How can a small protein grip a surface where exposed hydrophobic side chains lie among many acidic ones? It has to cover the nonpolar patches while leaving each nearby carboxylate with water or a polar partner. That is the problem posed by this site on GMP synthase-glutamine amidotransferase from the Bacteroidota/Chlorobiota group.

Target sequence: MKVALLVCDHVAVQFAEKHGDYPFMFDQLLPELKLEPWFVCDESFPAIADYDAFVCTGSKASVYDDIAWIHQLKAFTKEIYDSGKKFVGVCFGHQMMGEALGGKVERADVGYLIGVHQFVIKEKPAWMGEVPDSYNILMLCQDQVMKLPPNSRVLASSPDCPVGMFTVGDTFLGIQGHPEFSWEYDREVFESRVERIGREKVERAVESLNVEPDRELLRGWILGFLEEGYDVRKQ

Starting minibinder, 79 residues: GPEEERRKLFRMFLSFFFRYARRAEDEGRDLTDEEIIELAAEHLERTMGLTSGEEKRRLRRILRELHEEYLRNRPYLRQ

Modelled complex:
């Protein structure tokens, strides 16, 4: 399986030396895949025909920003969907598939979601395998999917993030949280933003980090989703 | 312009440099910086569509310059 990683941002240099950029973080999450990075935020896009599937990263940008590469990615995301190839969107990528396929993304009234959050599983597709009632995941976001595309299913939700995980058709999976983050990276980022987020919310987020995120579970779901229906022998 | 294109290339280079350096560390491999630069160059020449040997050699010279620039500025980036 040949997978393109659509890189939508760069980790700030002061953090990247310690934690790596998005390609490294996704290598750690999905070591079974040989992800090929394409910096779409720098206007570098793959040919869809060259890849079996796509994984789309987070970004500090908003999908509704009037920026050329975001418009290009929105169109590209729709082309992937029309091709029938699989796509996994994380945070910004989750929002991008929502916006590109007929949904709507907005700044959420609840403000920042940071630290560890629990999501309740609403639907259990076959590719999830054994499924607990809930999972814990690191968060770092302000925007959320407010209206779902046609043919969507919500797989997981929380009170503060109703669309925590969703699918569009059989080929698109979105995850609002960050399975690729370490808790150290998440903490360093949201502590650096205390003036924007507020001290009380940041302190609660730090306390939440005593709960371990379900990284292995999310990894297994992403791999199961990507591998469902893929037949290596027909290549 | 040229300065913005250099900044984009610098950020992409650092992304690959940290990717390969940390992957090698995790796998117990001892890759040199030159080997890491070569891995980054191979990826970038493919995604940039470079086909001539001259273009590929130019890319490698630029990446070595960017690597040296990173090393010189490293103390300031930590402050």

All structures here, and all verdicts on whether a mutation strengthens, weakens or maintains binding, are computed rather than measured.

The binder's first helix supplies most of the starting interface, running past the target's Phe39, Pro37, Asp21, Phe24 and Asp27. Its second helix meets the target strand bearing Pro37 and Trp38, and its third reaches the target's Val13 and Glu17. Each variant is made from, and compared with, the best design so far, called the incumbent.

## Variant 1

What does D26A+H43F do to the starting design?

Result: Predicted binding is much weaker, and the starting design stays. The binder's Asp26, in helix 1, only grazes the target's Phe24 and Gln28, whereas His43, in helix 2, rests on target Pro37 and hydrogen-bonds to its backbone. The variant cannot be placed reliably on the target, and this pair alone does not show which mutation is responsible.

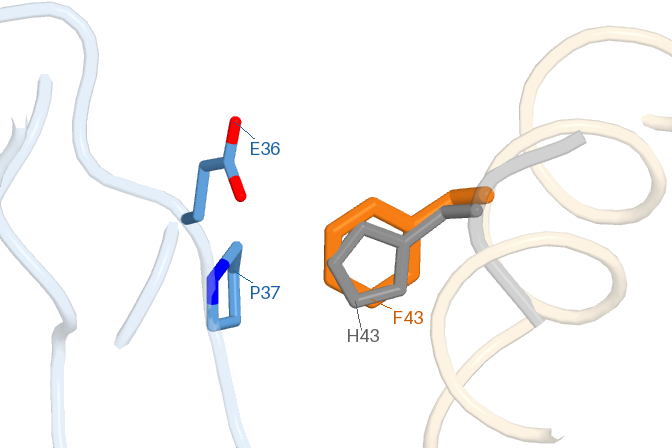
H43F near target Glu36 and Pro37, with the variant laid onto the earlier pose, the old side chain in gray, the new one in orange and target residues in blue. These views use one predicted model apiece and draw its polar contacts as dashes; only those that persist from model to model count as bonds in the text.

## Variant 2

How does F16V+R22E, within helix 1, fare?

Result: The pair is predicted to be severely damaging and is dropped. In the incumbent, Phe16 lies against the target's Pro37 and Phe39, while Arg22 touches target Lys18 and Phe24 and hydrogen-bonds to the backbone of Glu17 and Lys18. No dependable complex emerges for the variant. Valine is short and a poor helix former, and glutamate brings negative charge toward an acidic surface, so either could contribute.

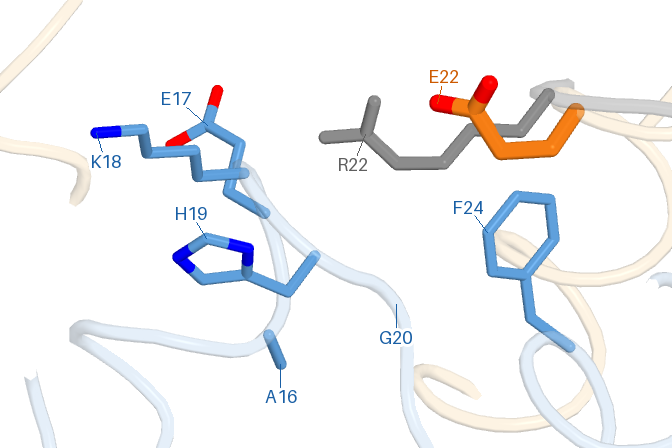
R22E beside target Glu17, Lys18 and Phe24.

## Variant 3

What follows from L77Y in helix 3?

Result: The modelled interaction gets much stronger, and this variant becomes the incumbent. Both leucine and tyrosine sit against the target's Val13. The broad ring may cover that valine better, although the unchanged contact partner does little to explain so large a gain.

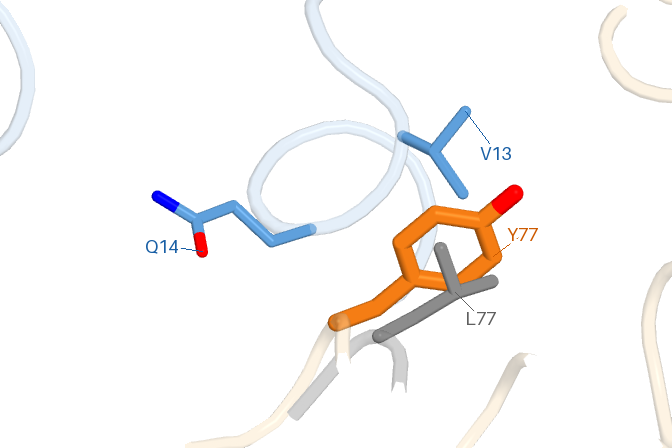
L77Y with target Val13 and Gln14.

## Variant 4

How does the same position respond to Y77R?

Result: The variant is expected to be a weaker binder, so Tyr77 is kept. Arg77 finds no lasting partner in place of the tyrosine's contact with target Val13, and the binder's neighboring Arg78 loses its salt bridge to target Glu17. Even on an acidic target, this spot appears to favor nonpolar packing over another positive charge.

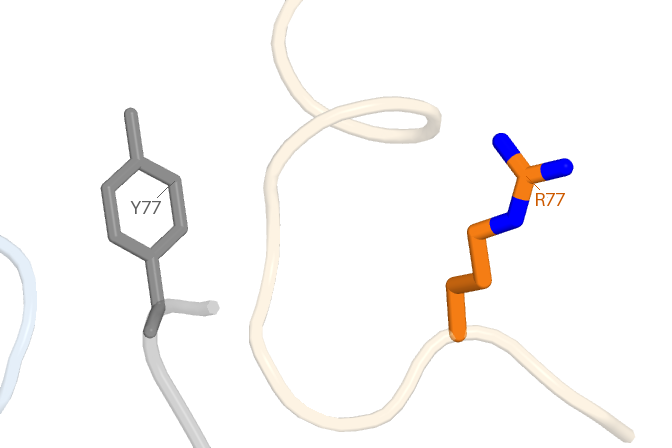
Y77R with the old binder laid onto the new pose and no target residue near enough to draw.

## Variant 5

What is the effect of R22P+R46Y?

Result: Predicted binding falls sharply, and neither mutation is retained. The binder's Arg22 contacts target Phe24 and the Lys18 backbone, and its Arg46, in helix 2, forms a salt bridge with target Glu36. Neither replacement holds a steady contact. The binder also shifts, separating its Arg11 from target Asp42 and its Phe16 from target Pro37 and Phe39. Proline may distort helix 1, but its effect cannot be separated from that of Tyr46.

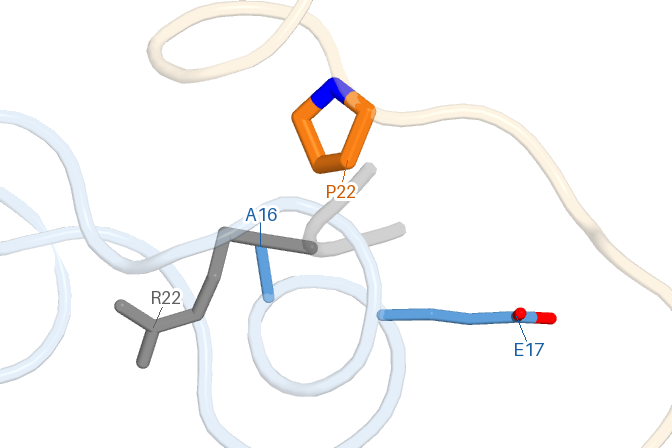
R22P near target Ala16 and Glu17, with the old binder laid onto the new pose.

## Variant 6

Does M12Y+R23N alter the interaction?

Result: Yes, the modelled interaction gets far weaker, and the incumbent stands. Tyr12 keeps the methionine's contacts with target Phe39 and Asp42, while also reaching His10 and hydrogen-bonding to Asp42. Further along helix 1, Asn23 trades the arginine's salt bridge with target Asp27 for a hydrogen bond, and the binder's Lys8 loses its bridge to target Glu43. The lost charge pairing may outweigh the added contacts.

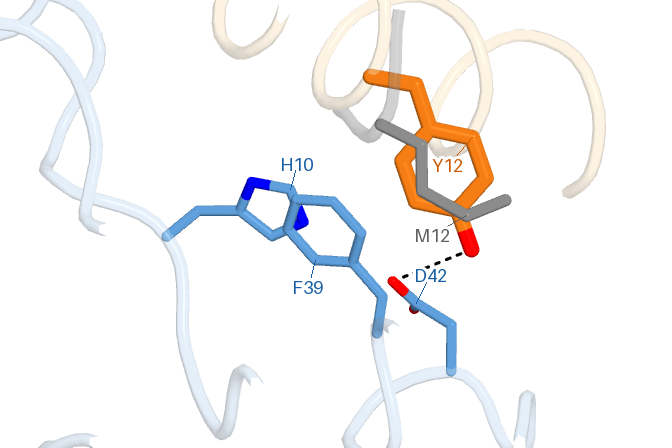
M12Y among target His10, Phe39 and Asp42.

## Variant 7

Where does R11E+Y77M leave the design?

Result: It is expected to be a much weaker binder and is set aside. The incumbent's Arg11, in helix 1, lies on target His10 and pairs with Asp42, while its Tyr77 covers target Val13. The variant's bound position is uncertain. Repulsion between the new glutamate and target Asp42 is a plausible cause, though removing the tyrosine ring may also matter.

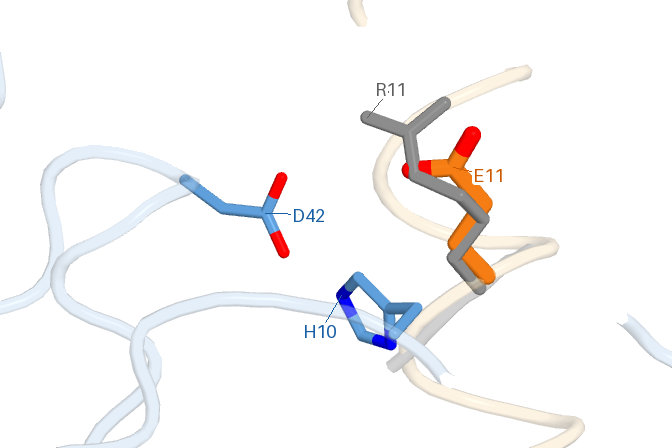
R11E near target His10 and Asp42, with the variant superimposed on the earlier pose.

## Variant 8

What does H43F do by itself?

Result: It is predicted to be highly damaging, so His43 remains. The histidine packs against target Glu36 and Pro37 and hydrogen-bonds to the Pro37 backbone, whereas phenylalanine yields no trustworthy bound structure. A larger, wholly nonpolar ring may fit poorly against this partly polar strand. This mutation could by itself account for the outcome of variant 1.

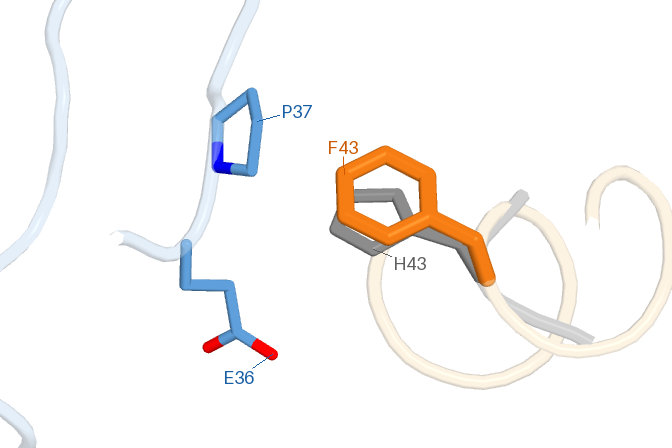
H43F beside target Glu36 and Pro37, with the variant laid onto the earlier pose.

## Variant 9

What happens with S15H, midway along helix 1?

Result: Predicted binding is far weaker, and the serine is kept. The binder's Ser15 nestles against target Asp21 and Phe39 and hydrogen-bonds to the aspartate. With histidine, the binder settles into no convincing position, which suggests that this niche has room for a hydroxyl but not for a ring.

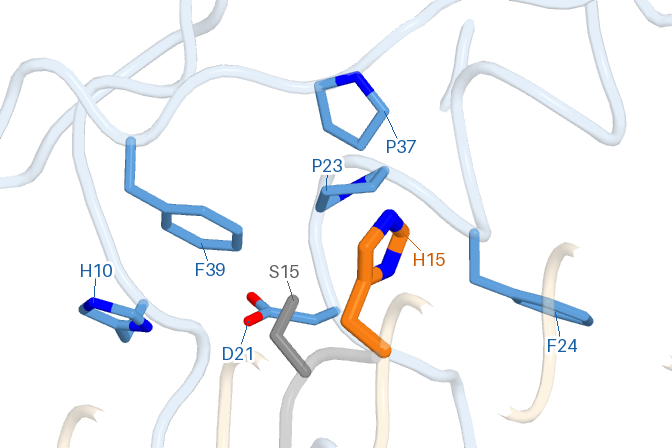
S15H among target residues including Asp21, Pro23 and Phe39.

## Variant 10

How does R22W+H43N compare with the incumbent?

Result: The pair is predicted to be tolerated, with no clear gain, and is not adopted. Trp22 keeps the contact with target Phe24, lies along Lys18 and hydrogen-bonds to the backbone of Glu17 instead of Lys18. Asn43 merely brushes target Pro37, without the histidine's hydrogen bond. Neither original side chain seems indispensable, although a gain at one position could mask a loss at the other.

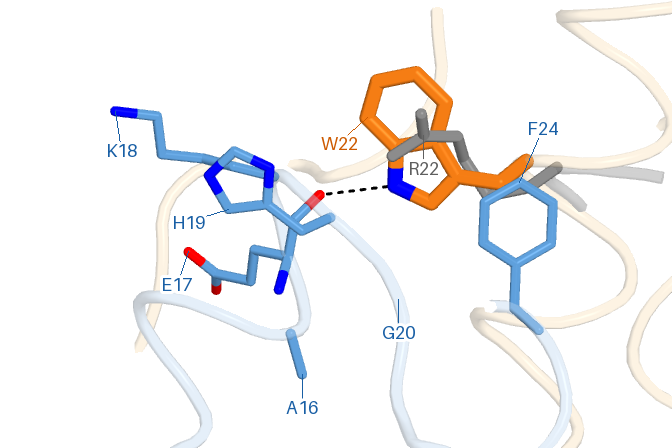
R22W with target Glu17, Lys18 and Phe24.

## Variant 11

What comes of M12N+R23N?

Result: The modelled interaction weakens greatly, and the variant is discarded. The incumbent's Met12 rests on target Phe39 and Asp42, and its Arg23 pairs with target Asp27. The variant gives no reliable complex to inspect, but short, neutral asparagine is probably a poor substitute for either methionine's nonpolar reach or arginine's charge.

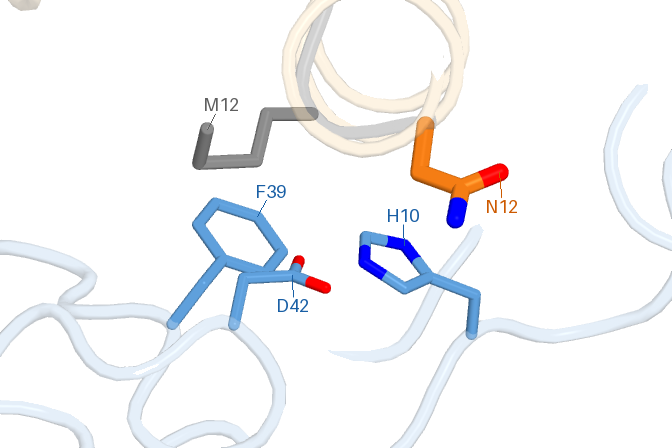
M12N near target His10, Phe39 and Asp42, with the variant overlaid on the earlier pose.

## Variant 12

How does the binder take D26S?

Result: Predicted binding is essentially unchanged, and the incumbent keeps Asp26. The aspartate only skims target Phe24 and Gln28, and serine makes no persistent contact. This position seems to lie at the rim of the interface and contribute little.

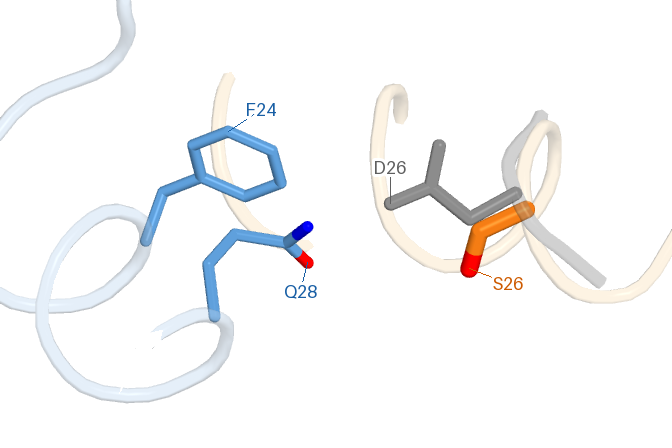
D26S with target Phe24 and Gln28.

## Variant 13

What does R19Y+R23K do on successive turns of helix 1?

Result: The pair is predicted to be advantageous, and both mutations join Tyr77 in the incumbent. Arg19 touches target Pro23 and Pro37, pairs with Asp27 and hydrogen-bonds to the Leu35 backbone. Tyr19 instead lies across target Pro23, Phe24 and Asp27, while Lys23 maintains the salt bridge that Arg23 makes with Asp27. Aromatic packing beside a preserved charge pair may explain the gain, which comes even though the binder's His43 loses its hydrogen bond to target Pro37.

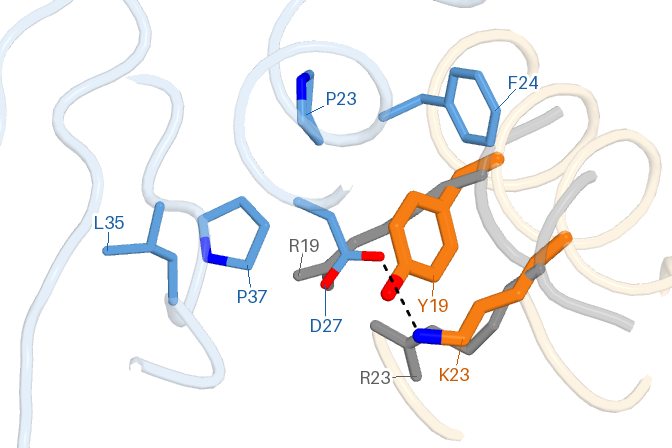
R19Y+R23K with target Pro23, Phe24, Asp27, Leu35 and Pro37.

## Variant 14

How does R22P+R46K play out?

Result: Predicted binding is weaker, so both arginines stay. Pro22 still touches target Phe24 but cannot donate the hydrogen bond to the Lys18 backbone. Lys46 preserves the salt bridge with target Glu36, yet comes close to the like charge of target Lys2. Helix strain, repulsion or both may be responsible, and the return of the binder's His43 hydrogen bond does not compensate.

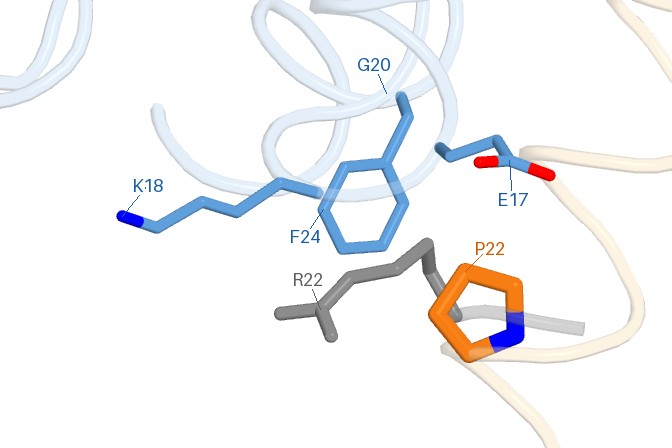
R22P beside target Glu17, Lys18, Gly20 and Phe24.

## Variant 15

What is the outcome of Y19G+R74Y?

Result: This is expected to be a far weaker binder and is not carried forward. Gly19 hardly reaches target Phe24, giving up the patch that tyrosine covers, and may also loosen the helix. In helix 3, Tyr74 touches target Val13 in place of the arginine's salt bridge to Glu17, and the binder's Arg78 loses its bridge to that glutamate too. Its His43 regains the backbone hydrogen bond, but the losses in either region could outweigh that.

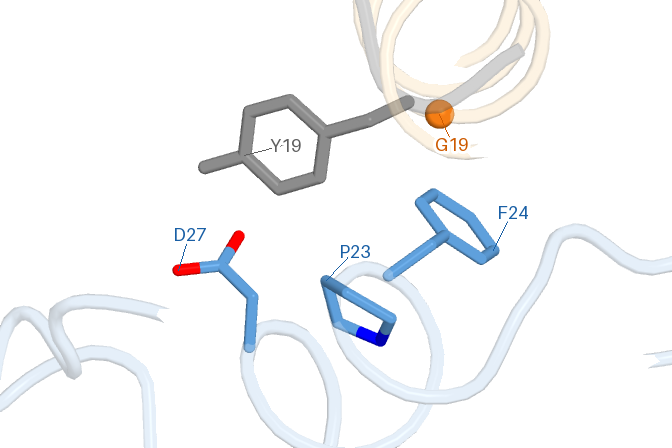
Y19G with target Pro23, Phe24 and Asp27.

## Variant 16

What does Y19R do with Lys23 in place?

Result: The modelled interaction gets weaker, and Tyr19 stays. Arg19 touches target Pro23, Phe24 and Pro37 and recovers its links to Asp27 and the Leu35 backbone, and the binder's His43 hydrogen bond returns. However, the binder's Lys23 loses its bridge to target Asp27, its Phe18 leaves target Val13, and its Tyr70 stops packing against target Glu17. This single change shows that tyrosine is favored here, perhaps partly because arginine competes with lysine for the same carboxylate.

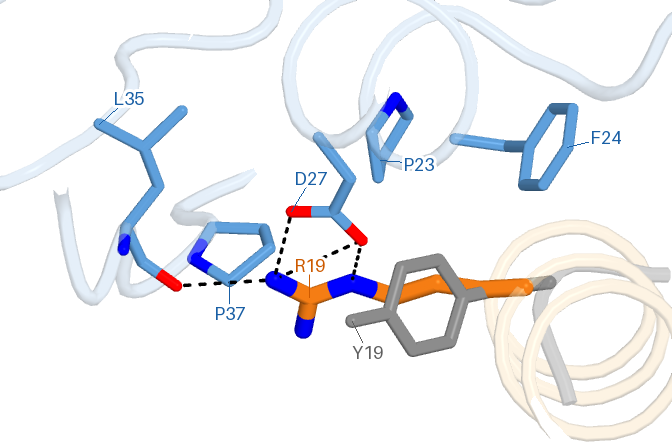
Y19R among target Pro23, Phe24, Asp27, Leu35 and Pro37.

## Variant 17

How does the design respond to F16L+R22L?

Result: Predicted binding is stronger, and the variant becomes the incumbent. Leu16 keeps the contact with target Phe39 but gives up Pro37, whose backbone again hydrogen-bonds to the binder's His43. Leu22 stays on target Phe24 without the arginine's bond to the Lys18 backbone. Leucine favors helices and packs well against aromatic rings, which may suit both positions, though neither mutation can be credited alone.

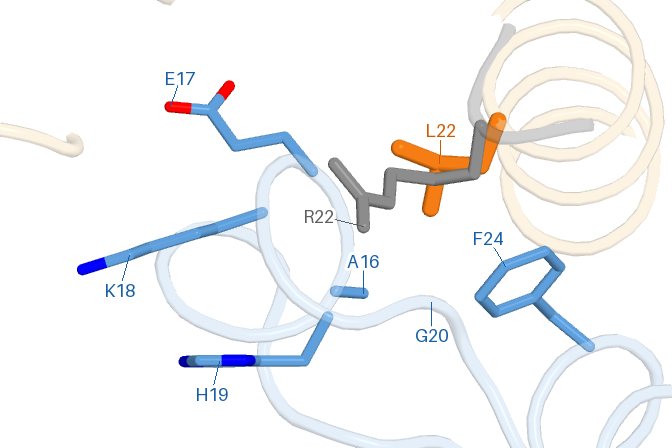
R22L with target Glu17, Lys18 and Phe24.

## What the target wants

The best design overall is variant 17, which carries F16L+R19Y+R22L+R23K+L77Y and is predicted to bind much more strongly than the start, with a confidently modelled interface.

Its sequence: GPEEERRKLFRMFLSLFFYYALKAEDEGRDLTDEEIIELAAEHLERTMGLTSGEEKRRLRRILRELHEEYLRNRPYYRQ

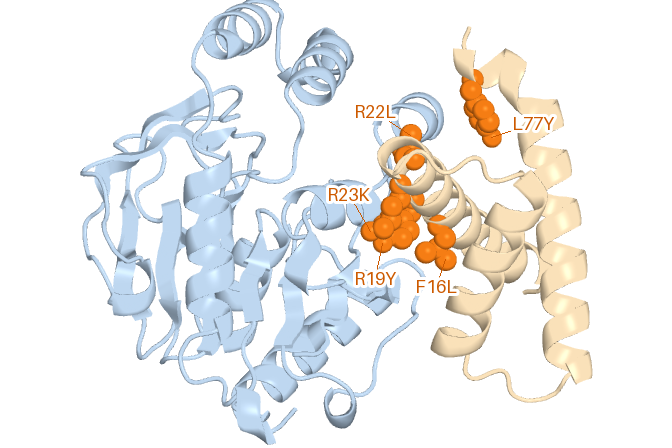
The whole final complex, with the target in pale blue, the binder in pale orange and side chains that differ from the start as orange spheres.

The predictions favor nonpolar or aromatic side chains over the target's hydrophobic patches. On helix 1, Met12 and Leu16 cover target Phe39, Tyr19 covers target Pro23 and Phe24, and Leu22 also meets Phe24. The binder's Phe18 and Tyr77 cover target Val13. Single mutations support the tyrosines at 19 and 77 directly, as they do the small, polar Ser15 facing target Asp21.

Around this core, the favored design places positive charges opposite specific carboxylates: binder Lys8 with target Glu43, Arg11 with Asp42, Lys23 with Asp27, Arg46 with Glu36, and Arg74 and Arg78 with Glu17. At binder position 43, a polar side chain such as histidine appears to suit the target strand.

The clearest things to avoid in the binder are histidine's bulk at 15, phenylalanine at 43 and arginine at 77. On evidence from paired mutations only, the predictions also disfavor glutamate at 11 or 22, proline at 22, glycine at 19 and loss of the positive charge at 23.